Mutating a minibinder against a bacterial 2'-5' RNA ligase family protein

The target, a bacterial 2'-5' RNA ligase family protein, has this sequence: MPSRSLLRSTGVFRYSPELGPGAGHTRRDGGSTWWWLIIDCDPELGRYLRHQFLLGHRRTRALQSPLWGPHISVIRGEVPPNVAAWRRLDGATVEFDYDPMVRETEGFVWCPVSCAQALSVREELGLPREPTPALHLTIGNARQVVGGAG

The starting binder, a 64-residue minibinder, has this sequence: SMSKAARLQKMFELFRLYRRMGKSASEAINLVRASEYYDPDLAKEWAIDLLRSGEADPGDVDGM

The two are predicted to dock like this:
């Protein structure tokens, strides 16, 4: 039996993504939202994977699009020991592999990801190579359709 | 009918209630998302407010 086949796509590194208009990264508690790094992914890939999820559930679920688009979070608020390398690859393209079998955890809908360059970026910044949770592509948030589930 | 500001306030109040009950930020977010007060059209503004207040980290909201 063949192992699960990974597919390949391309995204763009985006350090310290903008939260929204007029939203700075300084927090009321003195901390910062600056230390967030994503791979910004193809909107068409996001639409395709969300469609596959909805078909798999015979449209008994509603699925919200992710607030910051389909993306892979590489660094999720960890302050890097080596800040001098922050933004070094901002805007650079990156290839990644993903498992197209869409998963769901507590309403969050995602695909597993393999991306050696993302792990190398973490090491360059002095962070553990492997993030927790492991790299994944954010697809959306599932909700039960009202009156659904026949 | 409830204004957008009032709805955001209710979503925050419910989030903080779950936090006081011992739920993690991620769990509290999920419980608010399942509640009658949740408005998907306000989700991004709410997530930004959580991030800026220090009540959530990027890792708590990046899946939204």
């Amino acid at each position: 039996m063949p192992s699960r086949s990974l597919l390949r796509s391309t995204g763009v590194f985006r350090y310290s993504p903008e939260l929204g208009p007029g939203a700075g990264h300084t927090r009321r508690d003195g901390g910062s939202t600056w230390w967030w790094l994503i791979i910004d992914c193809d909107p068409e890939l996001g639409r395709y994977l969300r469609h596959q999820f909805l078909l798999g559930h015979r449209r008994t679920r509603a699925l919200q699009s992710p607030l910051w688009g389909p993306h892979i979070s590489v660094i999720r608020g960890e302050v890097p020991p080596n800040v001098a390398a922050w933004r070094r690859l901002d805007g650079a393209t990156v290839e990644f592999d993903y498992d197209p079998m869409v998963r769901e955890t507590e309403g969050f809908v995602w695909c597993p990801v393999s991306c050696a360059q993302a792990l190398s970026v973490r090491e360059e910044l002095g962070l553990p190579r492997e993030p927790t949770p492991a790299l994944h592509l954010t697809i959306g948030n599932a909700r039960q359709v009202v009156g659904g589930a026949g | 009918s409830m204004s957008k500001a009032a709805r955001l306030q209710k979503m925050f109040e419910l989030f903080r209630l779950y936090r006081r009950m011992g739920k993690s930020a991620s769990e509290a977010i999920n419980l608010v998302r399942a509640s009658e007060y949740y408005d998907p059209d306000l989700a991004k503004e709410w997530a930004i407010d959580l991030l800026r207040s220090g009540e959530a980290d990027p890792g708590d909201v990046d899946g939204m």

The site on the target combines aromatic residues (Trp36, Trp68, Phe108), leucines (Leu19, Leu67), polar strand residues (His71, Ser73, His136, Thr138, Asn141) and several arginines (Arg27, Arg28, Arg76, Arg143). The binder meets it mainly with helix 3 and the C-terminal loop that follows, with some help from helix 2. All structures and effects described here are computed predictions, judged at the binding interface rather than measured. Each design is compared with the parent sequence, meaning the best one so far.

The first design makes the mutation R52Y, and the modelled interface deteriorates sharply. In the parent, Arg52 of helix 3 lies against the target's Ala23 and shares a main-chain hydrogen bond with the target's Arg28. With tyrosine there, the binder has no reliable predicted placement. A rigid ring may fit this target loop less well than a long, flexible side chain.

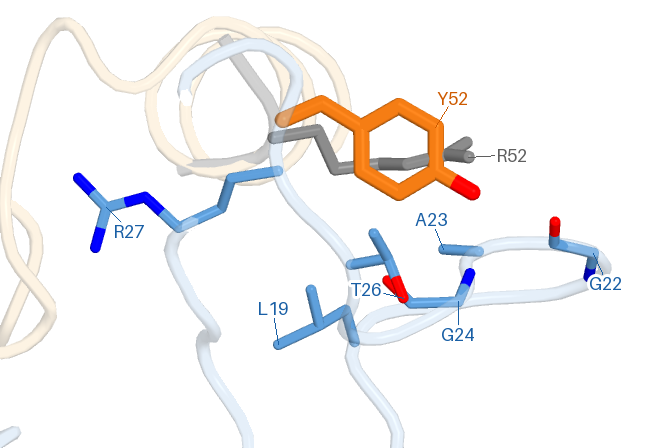
R52Y is overlaid on the parent's pose near the target's Ala23 and Arg27, with the old side chain gray, the new one orange and target residues blue. Here and below, any dashes link polar atoms that lie close in one sampled model; the text goes by what most predictions agree on, which may be fewer bonds.

Pairing R52M with V61F also causes a large deterioration. The binder's Val61, in the C-terminal loop, normally rests on the target's Trp68, where phenylalanine would need more room. The model cannot settle on a binding mode, and either mutation could be responsible.

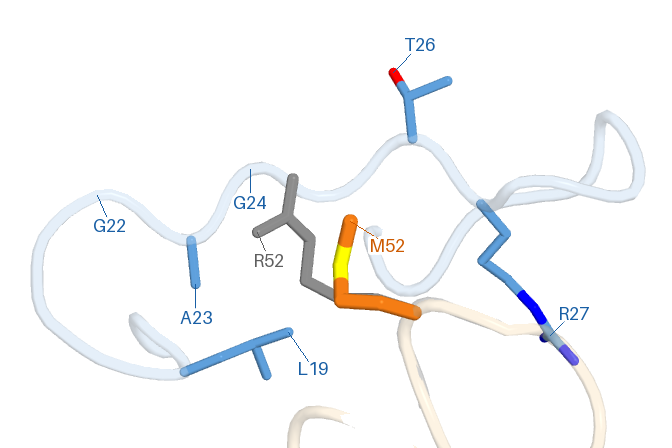
R52M is overlaid on the parent's pose near the target's Leu19, Ala23 and Arg27.

With D62N alone, the modelled interface becomes much poorer. The binder's Asp62 lies against the target's Trp36, hydrogen-bonds to Ser73, reaches His71 through its backbone and forms a salt bridge with Arg76. Asparagine has nearly the same shape but no charge, so the loss of a dependable pose suggests that the salt bridge helps anchor the loop.

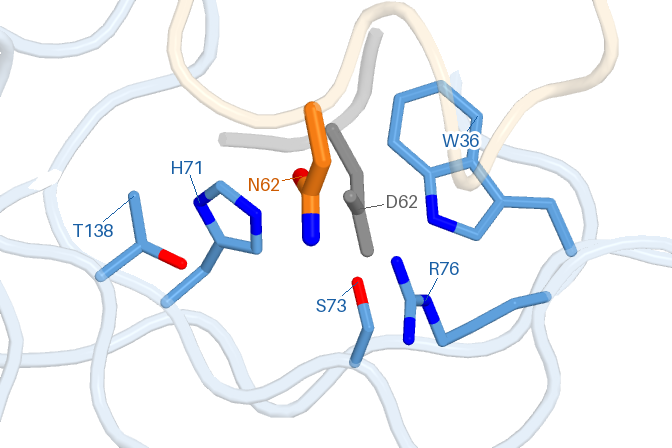
D62N is overlaid on the parent's pose among the target's Trp36, His71, Ser73 and Arg76.

R52M is next tested by itself, and the modelled interface deteriorates severely. This mutation is therefore enough to leave the pose uncertain without V61F. Methionine is long and flexible, so those properties alone do not replace arginine. Its charged, hydrogen-bonding tip may matter, though the parent's contacts do not show how.

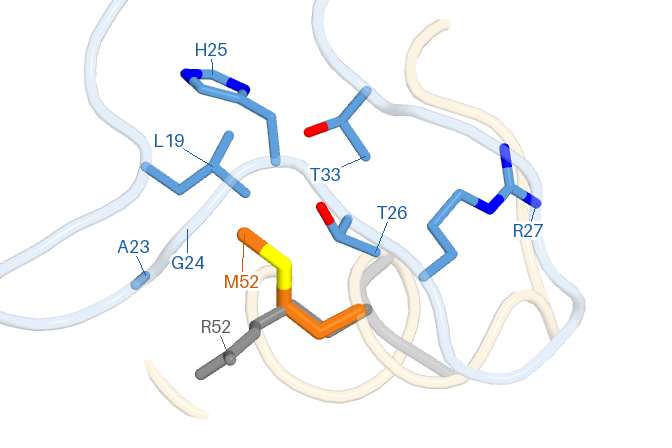
R52M is overlaid on the parent's pose beside the target's Ala23, Thr26 and Arg27.

A large deterioration follows I48W with D62M. The binder's Ile48, in helix 3, sits against the target's Leu19, and tryptophan is far bulkier. Methionine at position 62 gives up the carboxylate that serves the target's Ser73 and Arg76. No convincing pose emerges to separate the two effects.

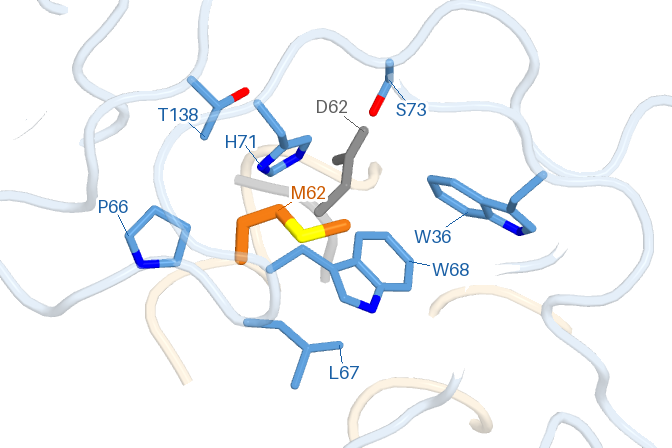
D62M is shown with the target's Trp36, Trp68, His71 and Ser73.

Combining Y38F and R52G leaves the modelled interface far worse, with no trustworthy placement. The binder's Tyr38, in the loop before helix 3, only grazes the target's Gln64 and Arg143. Glycine at position 52 removes the side chain that meets the target's Ala23 and may loosen the helix, making it the likelier cause.

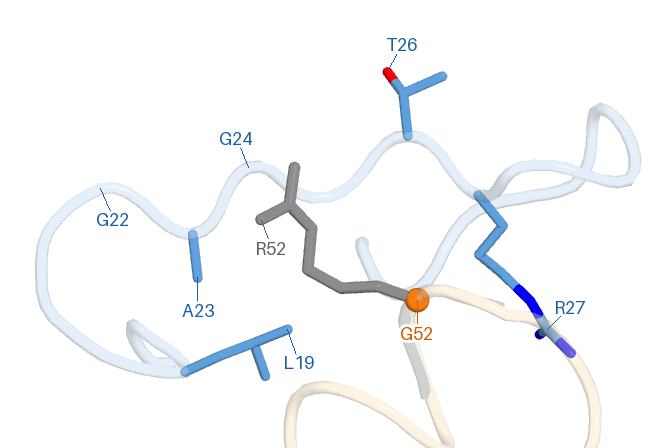
R52G is overlaid on the parent's pose near the target's Ala23 and Thr26.

The mutation Y38M improves the modelled interface. Methionine makes no lasting contact with the target, so the benefit seems indirect. The binder's Arg33 gains a hydrogen bond to the backbone of the target's Glu106, while its Pro58 and Met64 gain packing against the target's Ser32 and Phe108, respectively. Other contacts go, including the main-chain bond from binder Arg52 to target Arg28 and the salt bridge from binder Asp57 to target Arg27. This design becomes the parent sequence.

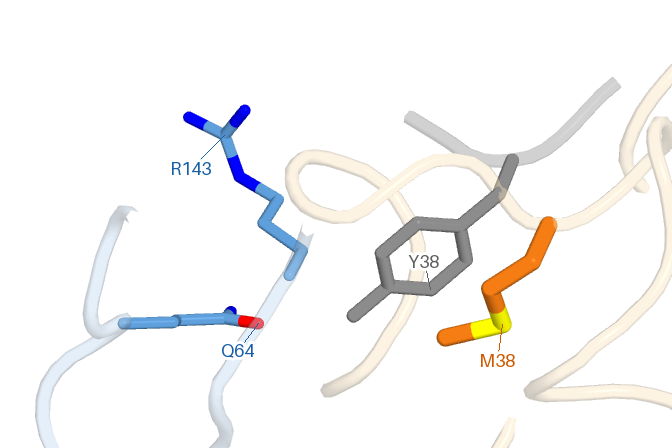
Y38M is shown with the target's Gln64 and Arg143.

When P40N and R52E are added, the modelled interface deteriorates greatly and the pose is unresolved. In this parent, Pro40 of helix 3 touches the target's Arg143 and bonds through its backbone to Gln64, while the binder's Arg52 contacts the target's Ala23 and Thr26. Losing the proline ring or reversing the charge could each be harmful.

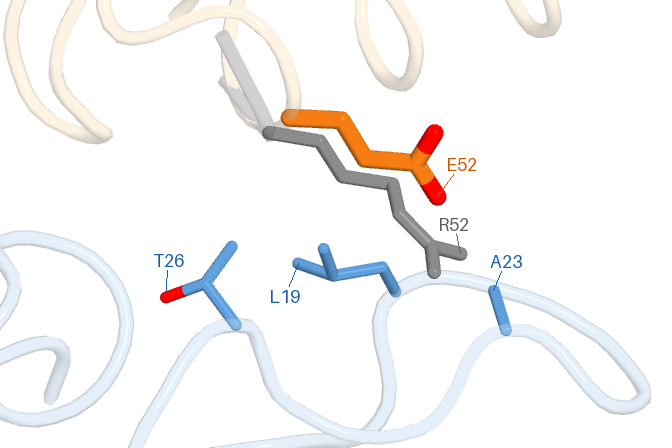
R52E is overlaid on the parent's pose near the target's Leu19, Ala23 and Thr26.

R33P together with L51F gives a much weaker modelled interface. The binder's Arg33 lies on the target's Phe108 and hydrogen-bonds to Glu106 and Asn141. Proline cannot supply those side-chain bonds and tends to disrupt helices, here helix 2. Phenylalanine meanwhile adds bulk where the binder's Leu51 meets the target's Thr33 and Trp68. Without a credible pose, both remain suspects.

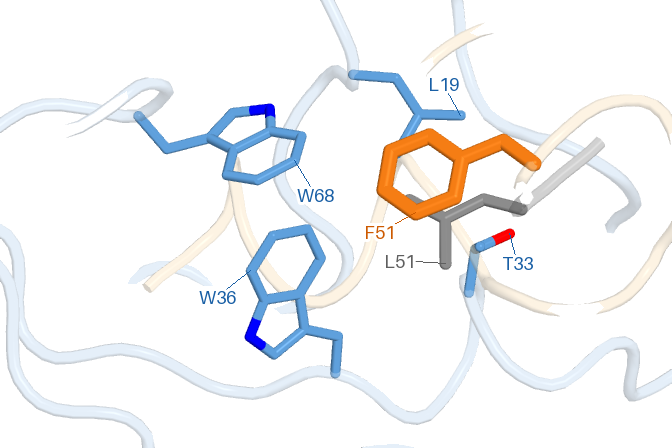
L51F is overlaid on the parent's pose among the target's Leu19, Thr33, Trp36 and Trp68.

The modelled interface deteriorates steeply with N30A and A43G. Both trim the binder: Asn30 in helix 2 loses the amide that bonds to the target's Glu106, and Ala43 in helix 3 loses the methyl group resting on the target's Leu67. The binder is no longer placed with any certainty, which suggests that even small contacts may count.

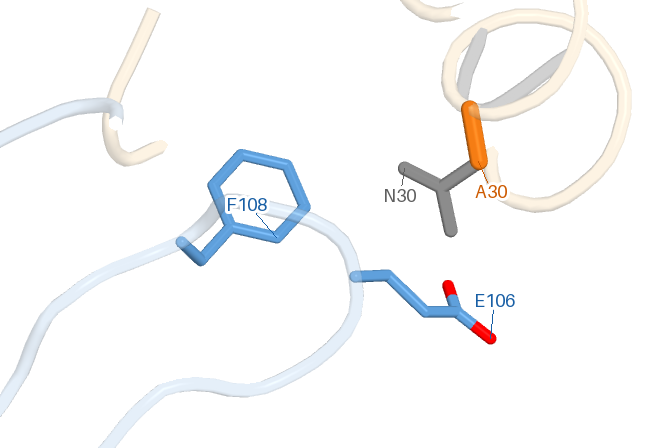
N30A is overlaid on the parent's pose beside the target's Glu106 and Phe108.

Introducing A47D and V61I brings a major deterioration, again without a clear binding mode. The binder's Ala47, in helix 3, sits just at the edge of the target's Leu67 and Trp68, so aspartate probably puts a charge in greasy surroundings. Isoleucine at position 61 could also crowd that tryptophan.

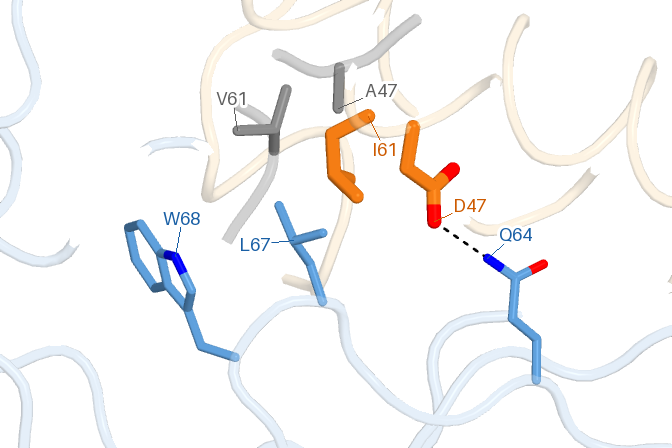
V61I and A47D are shown with the target's Gln64, Leu67 and Trp68.

With E36K and D49E, the modelled interface improves. The binder's loop position 36 has no persistent target contact before or after. In helix 3, however, Glu49 forms a salt bridge with the target's Arg28 that the shorter aspartate did not make. The binder's Arg52 also regains its main-chain bond to that arginine, despite their like charges lying close. The extra reach of glutamate is a plausible explanation, although neither mutation is tested alone. Both join Y38M in the parent sequence.

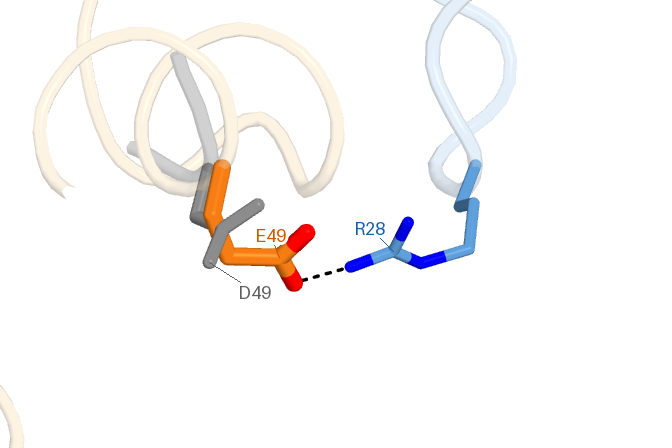
D49E is shown with the target's Arg28.

P58I and G63N, both in the C-terminal loop, produce an improvement in the modelled interface. Ile58 keeps the proline's contacts with the target's Trp36 and Arg76 and trades Gly77 for Thr33. Where Gly63 scarcely reached the target, Asn63 lies against its Phe108 and His136 and hydrogen-bonds to His136 and Thr138. The amide appears to fill an unused polar space, though the credit belongs to the pair. The binder's Leu51 and Arg52 lose some packing, but both mutations are carried forward.

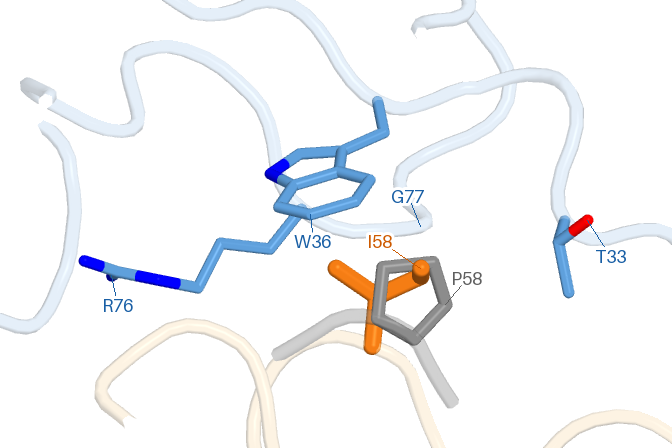
P58I is shown with the target's Thr33, Trp36, Arg76 and Gly77.

Under L51Y with D62F, the modelled interface deteriorates heavily. Tyr51 keeps the leucine's contact with the target's Leu19 and adds hydrogen bonds to the backbone of His25 and Thr33. Phe62 settles against the target's Leu19, Trp36 and Trp68 but abandons Ser73 and Arg76, and the binder's Asn63 lets go of the target's His136. The new aromatic contacts apparently cannot make up for the lost polar network.

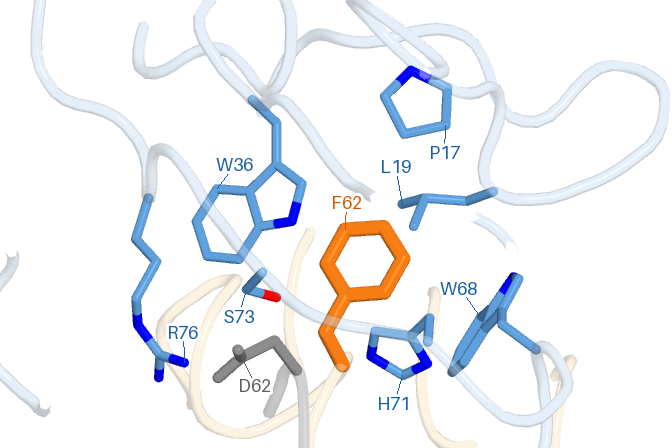
D62F is shown with the target's Leu19, Trp36, Trp68, Ser73 and Arg76.

For D57L with D62N, the result is a deterioration of the modelled interface. Leu57 exchanges a salt bridge with the target's Arg27 for packing on Ser32. Asn62 keeps the hydrogen bonds to the target's His71 and Ser73 but loses the salt bridge to Arg76. The bridge from binder Glu49 to target Arg28 disappears too. Shape and hydrogen bonding seem an incomplete substitute for negative charge at this arginine-rich site.

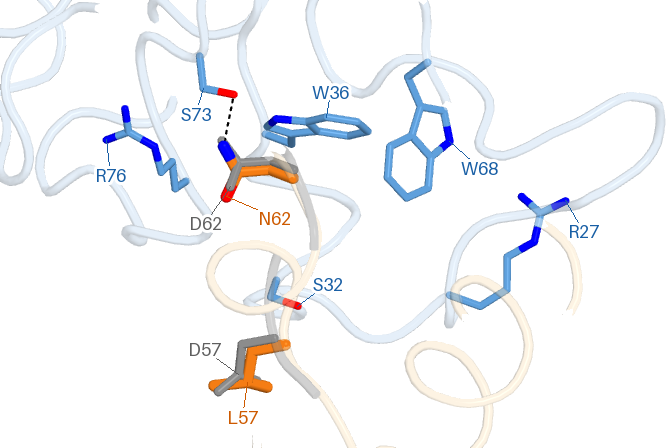
D62N and D57L are shown with the target's Arg27, Ser32, Ser73 and Arg76.

Changing the same positions by D57N and D62R makes the modelled interface deteriorate drastically. Asn57 retains only a hydrogen bond to the target's Arg27. Arg62 leaves the target's Ser73 and Arg76 for Phe108, plausibly repelled by the like charge, and the neighbouring Asn63 loses its hold on the target's His136.

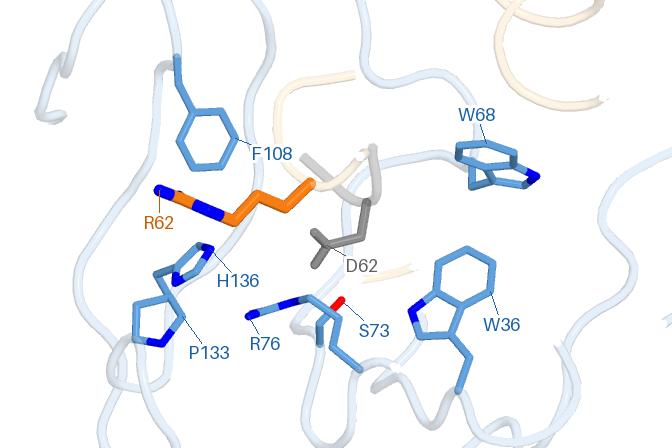
D62R is shown with the target's Trp36, Ser73, Arg76, Phe108 and His136.

P40E plus K44N, both in helix 3, leads to a large deterioration. Glu40 gains a salt bridge with the target's Arg143. However, Lys44 lay across the target's Leu67 and Trp68 and bonded to the Leu67 backbone, whereas the shorter Asn44 loses that bond and the tryptophan contact, bonding to the Leu19 backbone instead. The binder's links to the target's Arg28 also break, so the new salt bridge seems outweighed.

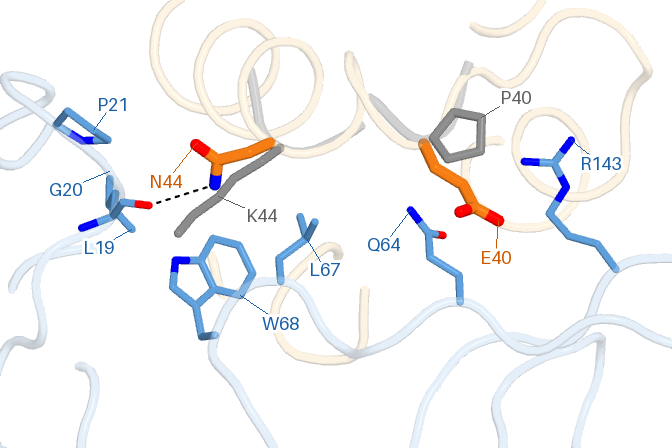
K44N and P40E are shown with the target's Leu19, Leu67, Trp68 and Arg143.

With S53P and M64Y, the modelled interface falls far behind the parent's, and no firm pose is found. The binder's Ser53 only brushes the target's Arg28, but proline could distort the end of helix 3. The terminal Met64 pairs its backbone with the target's Leu67 and nestles against Leu67 and Phe108, where a stiff ring may not fit.

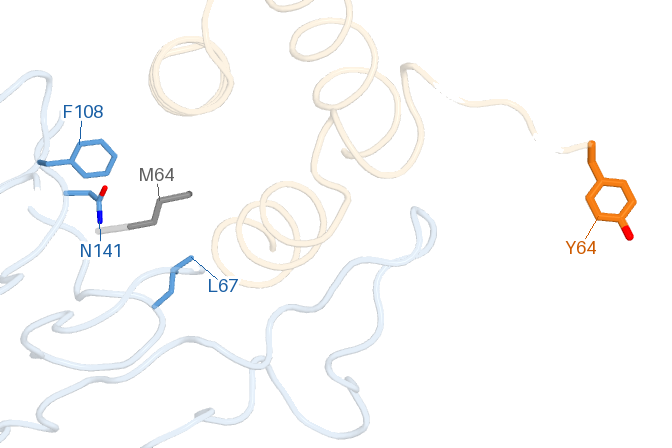
M64Y is overlaid on the parent's pose near the target's Leu67, Phe108 and Asn141.

The best design overall carries E36K, Y38M, D49E, P58I and G63N. Its modelled interface is confidently predicted and much improved over the start. Its sequence is: SMSKAARLQKMFELFRLYRRMGKSASEAINLVRASKYMDPDLAKEWAIELLRSGEADIGDVDNM

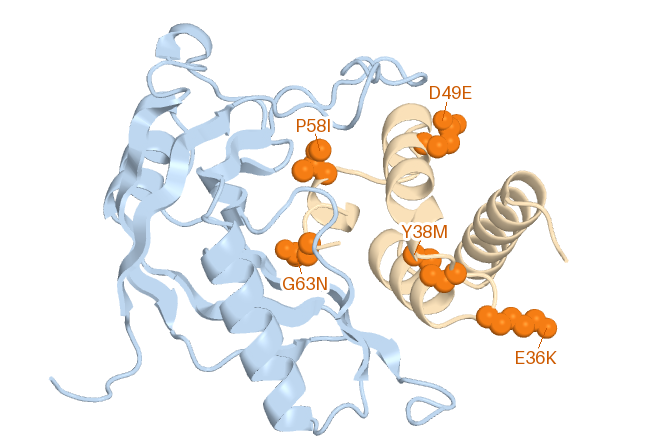
The final complex is shown with the target pale blue, the binder pale orange and the side chains that differ from the start as orange spheres.

The predictions favor a binder that offers acidic side chains to this target's arginines. Asp62 has the clearest support, facing the target's Ser73 and Arg76, while Asp57 and Glu49 pair with the target's Arg27 and Arg28. Beside Asp62, the favored loop has a branched hydrophobic residue at position 58 against the target's Trp36 and an amide at position 63 for its His136 and Thr138.

Around the target's Leu19, Leu67, Trp68 and Phe108, the models favor aliphatic side chains at binder positions 43, 48, 51, 61 and 64, with the long Lys44 and Arg33 supplying both packing and hydrogen bonds. They also favor keeping Asn30 and Arg52, and prefer methionine to tyrosine at position 38, apparently for indirect reasons. They discourage replacing Asp62 or Arg52. More tentatively, since these changes come only in pairs, they discourage aromatic rings at the aliphatic positions, a charge at position 47, and new prolines or glycines in the helices.